# Editing a minibinder against a Saccharopolyspora DUF4254 domain-containing protein

Target sequence: MSWTDHYQRQAAIRTVLDDAHRDPASALTTVPTPFTDRAQLLRALHYKWSQVLTGHLEAAVADSASTEDGHVQAVTAAHQRAAATCPALRALLDHHRDDPALRECLQREQQLLALTAGLAEPDEPTPEITRVGSALQQLLRSGRPEPERPRTRPFGQLRKLIPSR

Starting binder, 90 residues: DDAEEDEEEELELFMRRIEFIIERFAKKLERRFRSQSSDDNDDDREEEIEKRVRPLRDFFERRLREYLRRRRDDDEDDDRRARRRRRRRR

Structure prediction before any mutation:
């Protein structure tokens, strides 16, 4: 891949993300040059997200002491920071999460999350690592922070829905 | 009301994922403690696992509370808008 192709792809991605900022659902109605189809563009978008996510994951793990024999809290916080860095990209990928073009990319991310968090080991069956990472990934998507509202604790009724100890 | 039913289903999914992650974390700790020690005192091991699980459970419970608070605020805004838009088209 030439340097010119790299810069052309970056410029096209910026255009797509500008469109997605306004409307994630319609941002991929046109596939800009140099991308040849929607699948290639989606995979490139996910790769960009993967670079942002990996950087935040590495920083969070390096900063945390492994006192709980894993990094689940650190991984969760790093994912939140990564998503806040590129909200249009995150929204676009969420909107297209069921697209077959993203299946392998999402599975690799799920495996990365599970392994980085210490919830799975590299020698476990890949489907199990993926299943663990999928559960974690879904928790990370559902709990995105609300930027404008101050923290107000929910009422105690939520304790009834979580097993008590 | 469909919104109430969807809210309960979404909450149930969120809680199931939390429990799955908590159980997974606890199992990984148990295997690690067992391999690092030949001590078979199950009560001490269970207590140590709970001590380490508690901060993680509290963390996800806090996220759940924040999610539900945000959802309640959105519902109040939607109710104001729904009164203006006539919500009889279902």
């Amino acid at each position: 891949m030439s340097w010119t192709d790299h810069y052309q792809r970056q410029a096209a991605i910026r255009t797509v993300l500008d469109d997605a900022h306004r409307d994630p659902a319609s941002a991929l109605t046109t596939v800009p040059t140099p991308f040849t189809d929607r699948a290639q563009l989606l995979r490139a978008l996910h790769y960009k997200w993967s670079q942002v996510l990996t950087g935040h994951l590495e920083a969070a793990v390096a900063d945390s002491a492994s006192t709980e024999d894993g990094h689940v809290q650190a991984v969760t916080a790093a994912h939140q920071r990564a998503a806040a860095t590129c909200p249009a990209l995150r929204a676009l990928l969420d909107h297209h999460r069921d697209d077959p073009a993203l299946r392998e990319c999402l599975q690799r991310e799920q495996q990365l999350l599970a392994l980085t968090a210490g919830l799975a080991e590299p020698d476990e069956p890949t489907p199990e690592i993926t299943r663990v990472g999928s559960a974690l990934q879904q928790l990370l998507r559902s709990g995105r922070p609300e930027p404008e509202r101050p923290r107000t604790r929910p009422f105690g009724q939520l304790r009834k829905l979580i097993p008590s100890r | 009301d469909d919104a109430e039913e969807d809210e309960e289903e979404e909450l149930e999914l969120f809680m199931r994922r939390i429990e799955f992650i908590i159980e997974r974390f606890a199992k990984k700790l148990e295997r690690r403690f067992r391999s690092q020690s030949s001590d078979d005192n199950d009560d001490d091991r269970e207590e140590e696992i709970e001590k380490r699980v508690r901060p993680l459970r509290d963390f996800f419970e806090r996220r759940l509370r924040e999610y539900l608070r945000r959802r309640r605020d959105d519902d109040e805004d939607d109710d104001r808008r729904a009164r203006r838009r006539r919500r009889r088209r279902r």

The target, possibly one domain of a larger protein, offers a hydrophobic patch of V72, L119, V132, A135, L136 and L139. Around it lie the acidic E68, D69, E121, E124 and E128, and polar residues such as Q138 and S142. The binder's first helix runs along target L119 and the stretch from R131 to S142, while its second reaches the target helix bearing V72 and T76.

All structures and binding outcomes here are computed, and none has been measured.

## Round 1: E9V

E9V scores level with the starting design. Neither glutamate nor valine makes a lasting target contact from this spot on the first helix, so although the pose shifts, there is no direct interaction to gain or lose. E9 stays.

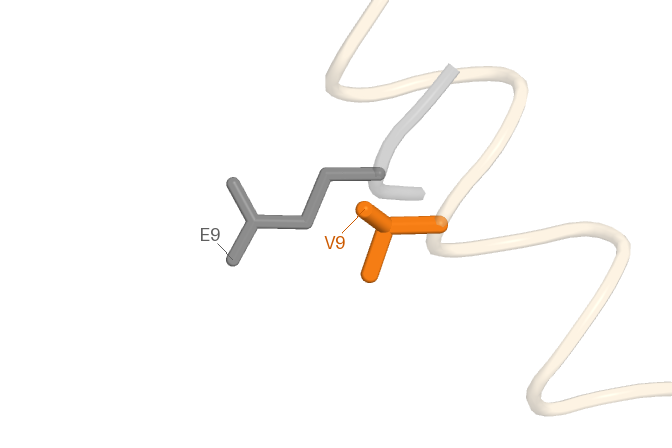
Binder edit E9V has no target residue near enough to draw; close-ups show the old side chain in gray, the new one in orange and target residues in blue. These views use one predicted model apiece and draw its polar contacts as dashes; the text counts only contacts that most of the models share.

## Round 2: R17S

With R17S, the binder is predicted to bind more tightly. The arginine, on the first helix, lies against target Q138 and L139, whereas serine touches A135 and L139 in an adjusted pose. A short side chain may let the helices sit together without having to accommodate a long, charged group beside the hydrophobic patch. R17S joins the parent sequence, the running best on which each round builds.

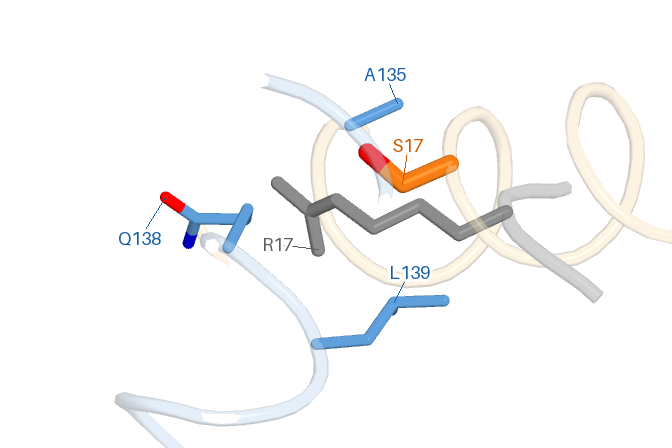
R17S beside target A135, Q138 and L139.

## Round 3: R24I

R24I is expected to neither help nor hurt. Binder R24, on the first helix, hydrogen-bonds to the backbone of target L119, forms salt bridges with E124 and E128, and rests against L119 and V132. Isoleucine keeps only the nonpolar contacts. Those may be what matters most here, since exposed salt bridges often gain little over contact with water. R24 is retained.

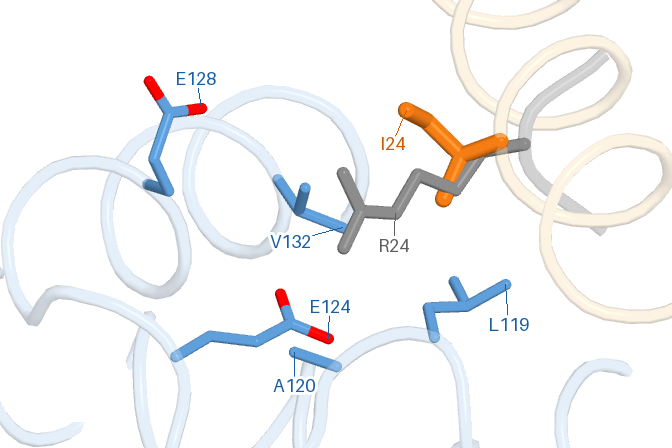
R24I among target L119, A120, E124, E128 and V132.

## Round 4: R54G

By the model, R54G is about as likely to bind as the parent sequence. This second-helix position has no persistent target contact before or after. Glycine usually destabilizes a helix, but no such cost shows in the outcome. The edit is dropped.

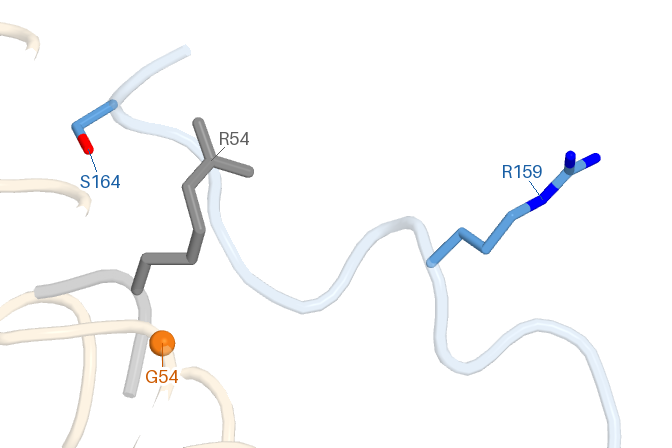
R54G with target R159 and S164.

## Round 5: I21V/R24K/K28Q

Together, the first-helix edits I21V/R24K/K28Q score on a par with the parent sequence. Valine keeps isoleucine's contacts with target A135, L136 and L139 but no longer reaches L119. Lysine at 24 still meets target L119, V132 and E124, losing the backbone hydrogen bond and the E128 salt bridge. Glutamine at 28 stays against target L119, leaves G118 and replaces a salt bridge to E121 with a hydrogen bond.

As the pose moves, binder R31 pairs with target E124 and binder R32 loses its salt bridge to target D69. Gains and losses could be cancelling, and the set is not kept.

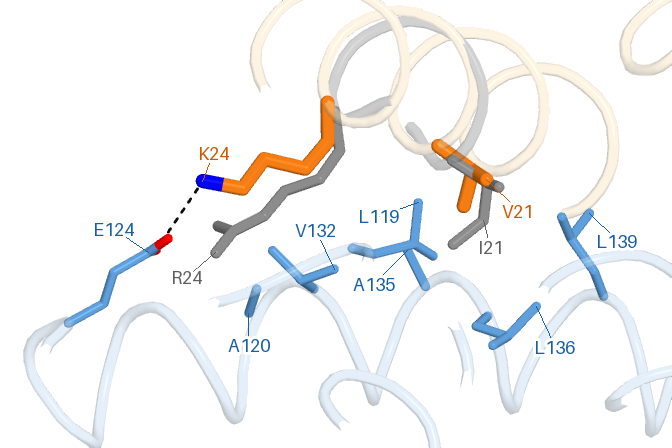
R24K and I21V near target L119, E124, V132, A135, L136 and L139, with the old binder laid onto the new pose.

## Round 6: L56M

L56M leaves predicted binding essentially unchanged. From the second helix, both leucine and methionine lean on target V72, so a flexible hydrophobic side chain of similar size seems to do the same job. Elsewhere, binder R70 picks up target P145 and binder K28 loses target G118. Leucine stays.

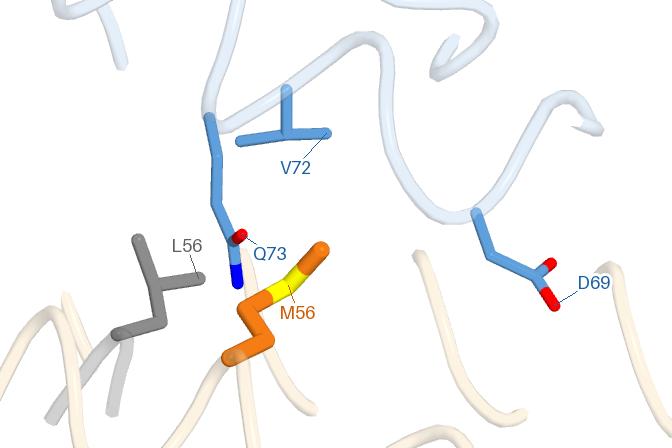
L56M near target D69, V72 and Q73.

## Round 7: R62K

R62K is neither superior nor inferior by the score. The edit preserves a positive charge on the second helix, where neither side chain engages the target consistently. The parent sequence keeps R62.

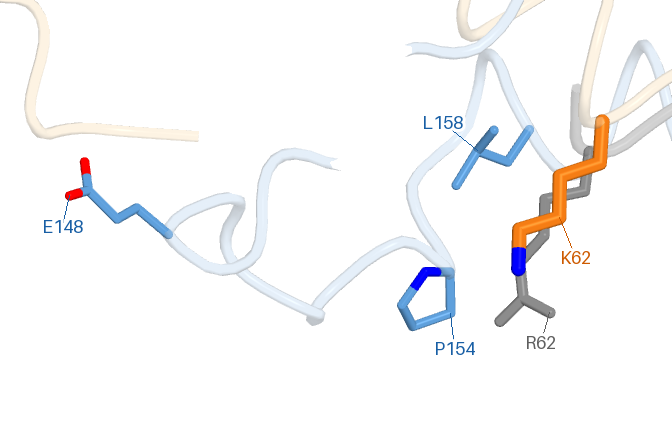
R62K with target E148, P154 and L158.

## Round 8: I21A

I21A is predicted to bind far more weakly. Binder I21 sits in the middle of the patch, touching target L119, A135, L136 and L139. The alanine variant yields no reliable pose, so its contacts cannot be read. A lone methyl group probably leaves too much of this space empty, whereas valine, tolerated within the round 5 set, fills more of it. The edit is rejected.

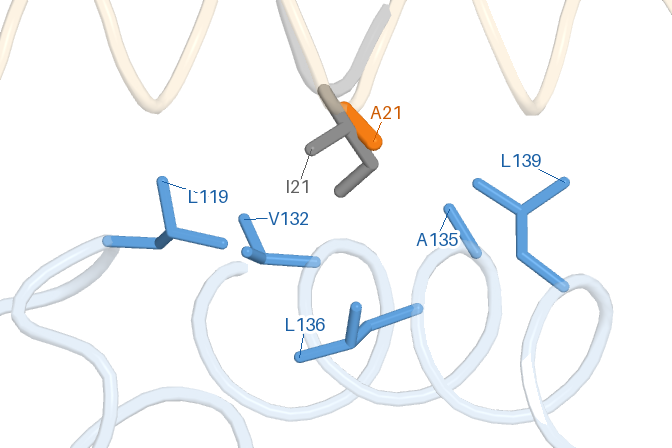
I21A among target L119, V132, A135, L136 and L139, with the variant laid onto the earlier design's pose.

## Round 9: K28Q

On its own, K28Q scores above the parent sequence. Lysine touches target G118 and L119 and forms a salt bridge with E121, while glutamine keeps only the L119 contact.

The benefit may come from the accompanying change in pose. Binder R31 gains a salt bridge to target E124, binder F14 reaches target G143, and binder R32 trades its salt bridge with target D69 for a hydrogen bond to the G118 backbone. Binder S17 loses target A135. The other edits in round 5 may have masked the gain there. K28Q is carried forward.

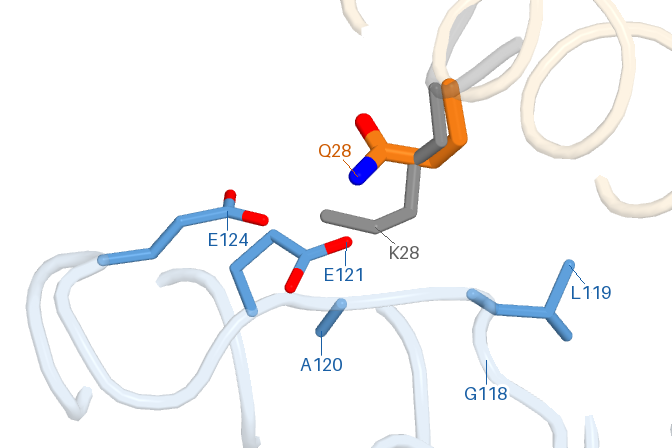
K28Q beside target G118, L119, A120, E121 and E124, with the old binder laid onto the new pose.

## Round 10: S17A

For S17A, the score holds roughly steady. Serine now touches only target L139, and alanine touches Q138 as well. The hydroxyl appears dispensable, which suggests that the gain in round 2 comes from shedding arginine's bulk or charge. S17 remains.

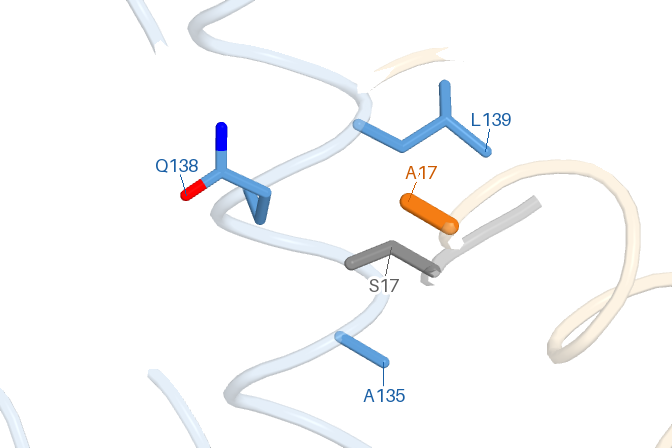
S17A beside target A135, Q138 and L139.

## Round 11: R31Q

R31Q is expected to hurt binding. Neutral glutamine cannot keep the salt bridge between this first-helix position and target E124, and it finds no stable replacement contact. Binder F14 also loses target G143 as the pose shifts. The charge pair plausibly steadies this particular arrangement, and R31 is kept.

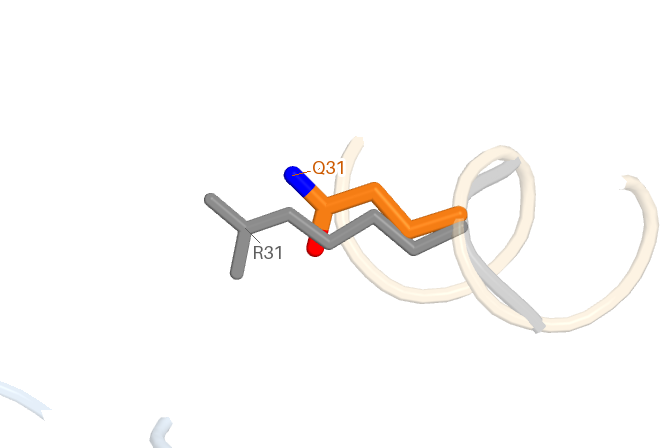
R31Q with the old binder laid onto the new pose and no target residue near enough to draw.

## Round 12: L56F/R70W/R81Q

The second-helix set L56F/R70W/R81Q is far less likely to bind, by the model. Phenylalanine still meets target V72, tryptophan lies on target R144 where arginine lay on P145, and position 81 has no regular contact either way. Binder R63 leaves target T76 and Q80 for G143 and the L139 backbone, while binder F14 loses target G143 and binder S17 regains target A135.

The bulky rings may disturb how the second helix sits, but the contacts do not clearly explain so large a drop, and no single edit can be blamed. All three are discarded.

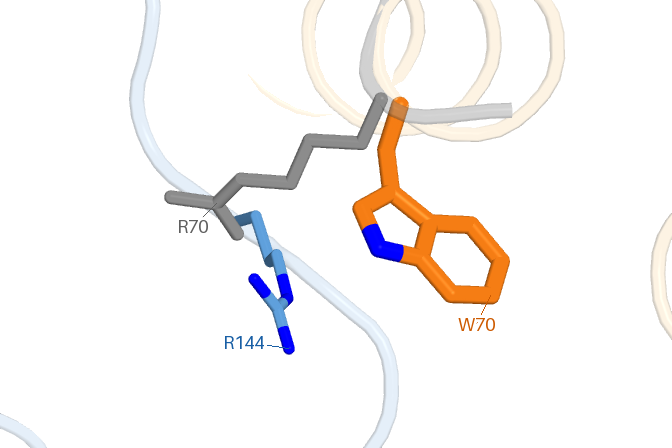
R70W beside target R144, with the old binder laid onto the new pose.

## Round 13: F14N/F20L/D77R

F14N/F20L/D77R is superior to the parent sequence by the score. On the first helix, F14 lies against target L139, S142 and G143. Asparagine keeps the L139 contact and hydrogen-bonds to target Q138 and S142, so its amide seems well suited to this polar rim. Leucine at 20 covers target R131, V132 and A135, as phenylalanine does. On the second helix, D77R gives up a salt bridge to target R153 with no steady replacement.

In the new pose, binder S17 touches target A135, binder Q28 hydrogen-bonds to target E121, and binder Y67 meets target S142. The salt bridge from binder R31 to target E124 disappears, so it is not needed in every arrangement. All three edits are carried forward, with their separate contributions unknown.

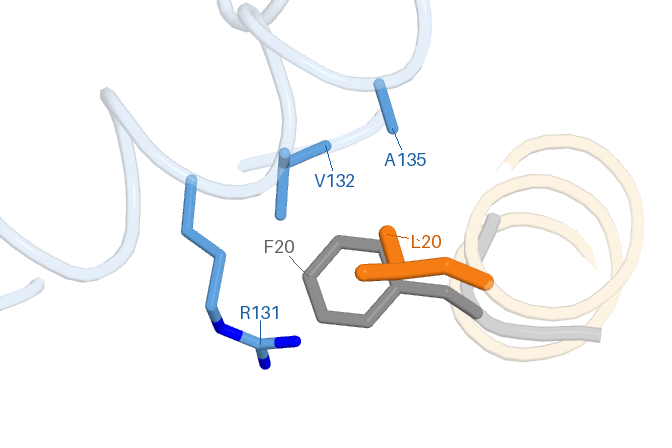
F20L against target R131, V132 and A135.

## Round 14: R32K/R69D/R77I

Predicted binding is much the same with R32K/R69D/R77I. Lysine keeps arginine's contact from the first helix to target E68 and adds a hydrogen bond to that residue's backbone, with no evident payoff for the set. Binder positions 69 and 77, on the second helix, make no sustained target contact before or after. The parent sequence stands.

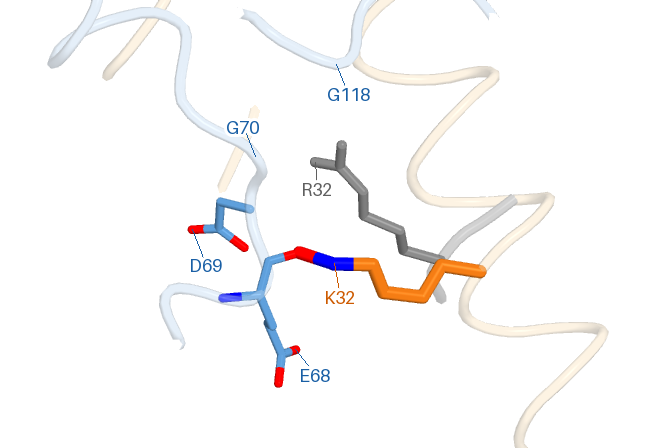
R32K near target E68, D69, G70 and G118.

## Round 15: I21F

I21F scores far below the parent sequence. Isoleucine nestles against target L119, A135 and L136, while the phenylalanine variant has no dependable pose. Its ring is probably too large or the wrong shape for the space. Taken with the alanine and valine variants, this suggests a narrow size window. I21 stays.

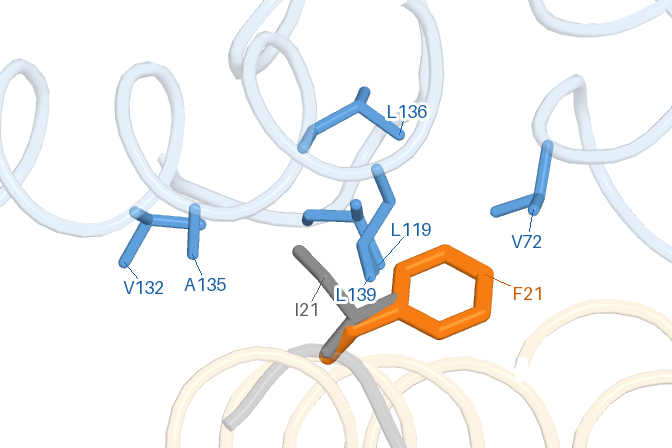
I21F among target V72, L119, V132, A135, L136 and L139.

## The final design and what the target favors

The best design overall carries F14N/R17S/F20L/K28Q/D77R. It scores far above the starting binder, and its interface is predicted with confidence.

Final sequence: DDAEEDEEEELELNMRSIELIIERFAKQLERRFRSQSSDDNDDDREEEIEKRVRPLRDFFERRLREYLRRRRDDDERDDRRARRRRRRRR

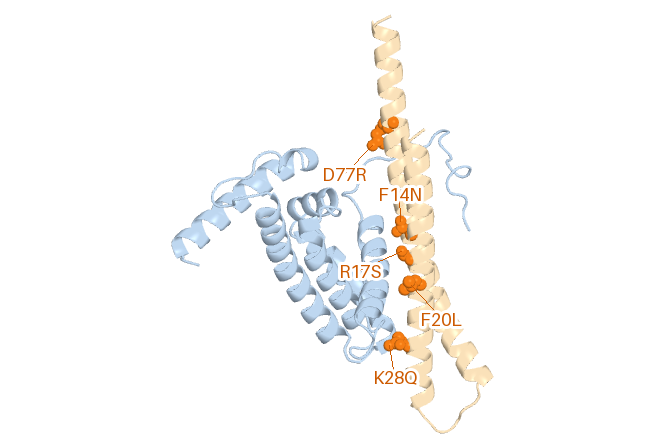
The final complex, with the target in pale blue, the binder in pale orange and side chains that differ from the start as orange spheres.

The predictions favor a medium-sized, branched hydrophobic side chain at binder position 21, set against target L119, A135 and L136. Binder I18, L20, F25, L56, F59 and F60 extend the nonpolar surface over target V72, T76, V132 and L139, though I18, F25, F59 and F60 are never varied. Leucine and methionine both suit position 56.

At the edges, the model prefers serine or alanine at binder position 17 and glutamine at 28, by the target's L119 loop. Asparagine at 14, bonding to target Q138 and S142, and leucine at 20 are supported only as part of a set. Binder position 24 accepts any tested side chain that reaches target L119 and V132. Salt bridges depend on context: those of binder R24 appear expendable, while arginine at 31 is favored over glutamine when it pairs with target E124.

The predictions argue against alanine or phenylalanine at binder position 21, arginine at 17, and the L56F/R70W/R81Q combination. Edits away from the interface, at binder positions 9, 54 and 62, bring no predicted benefit.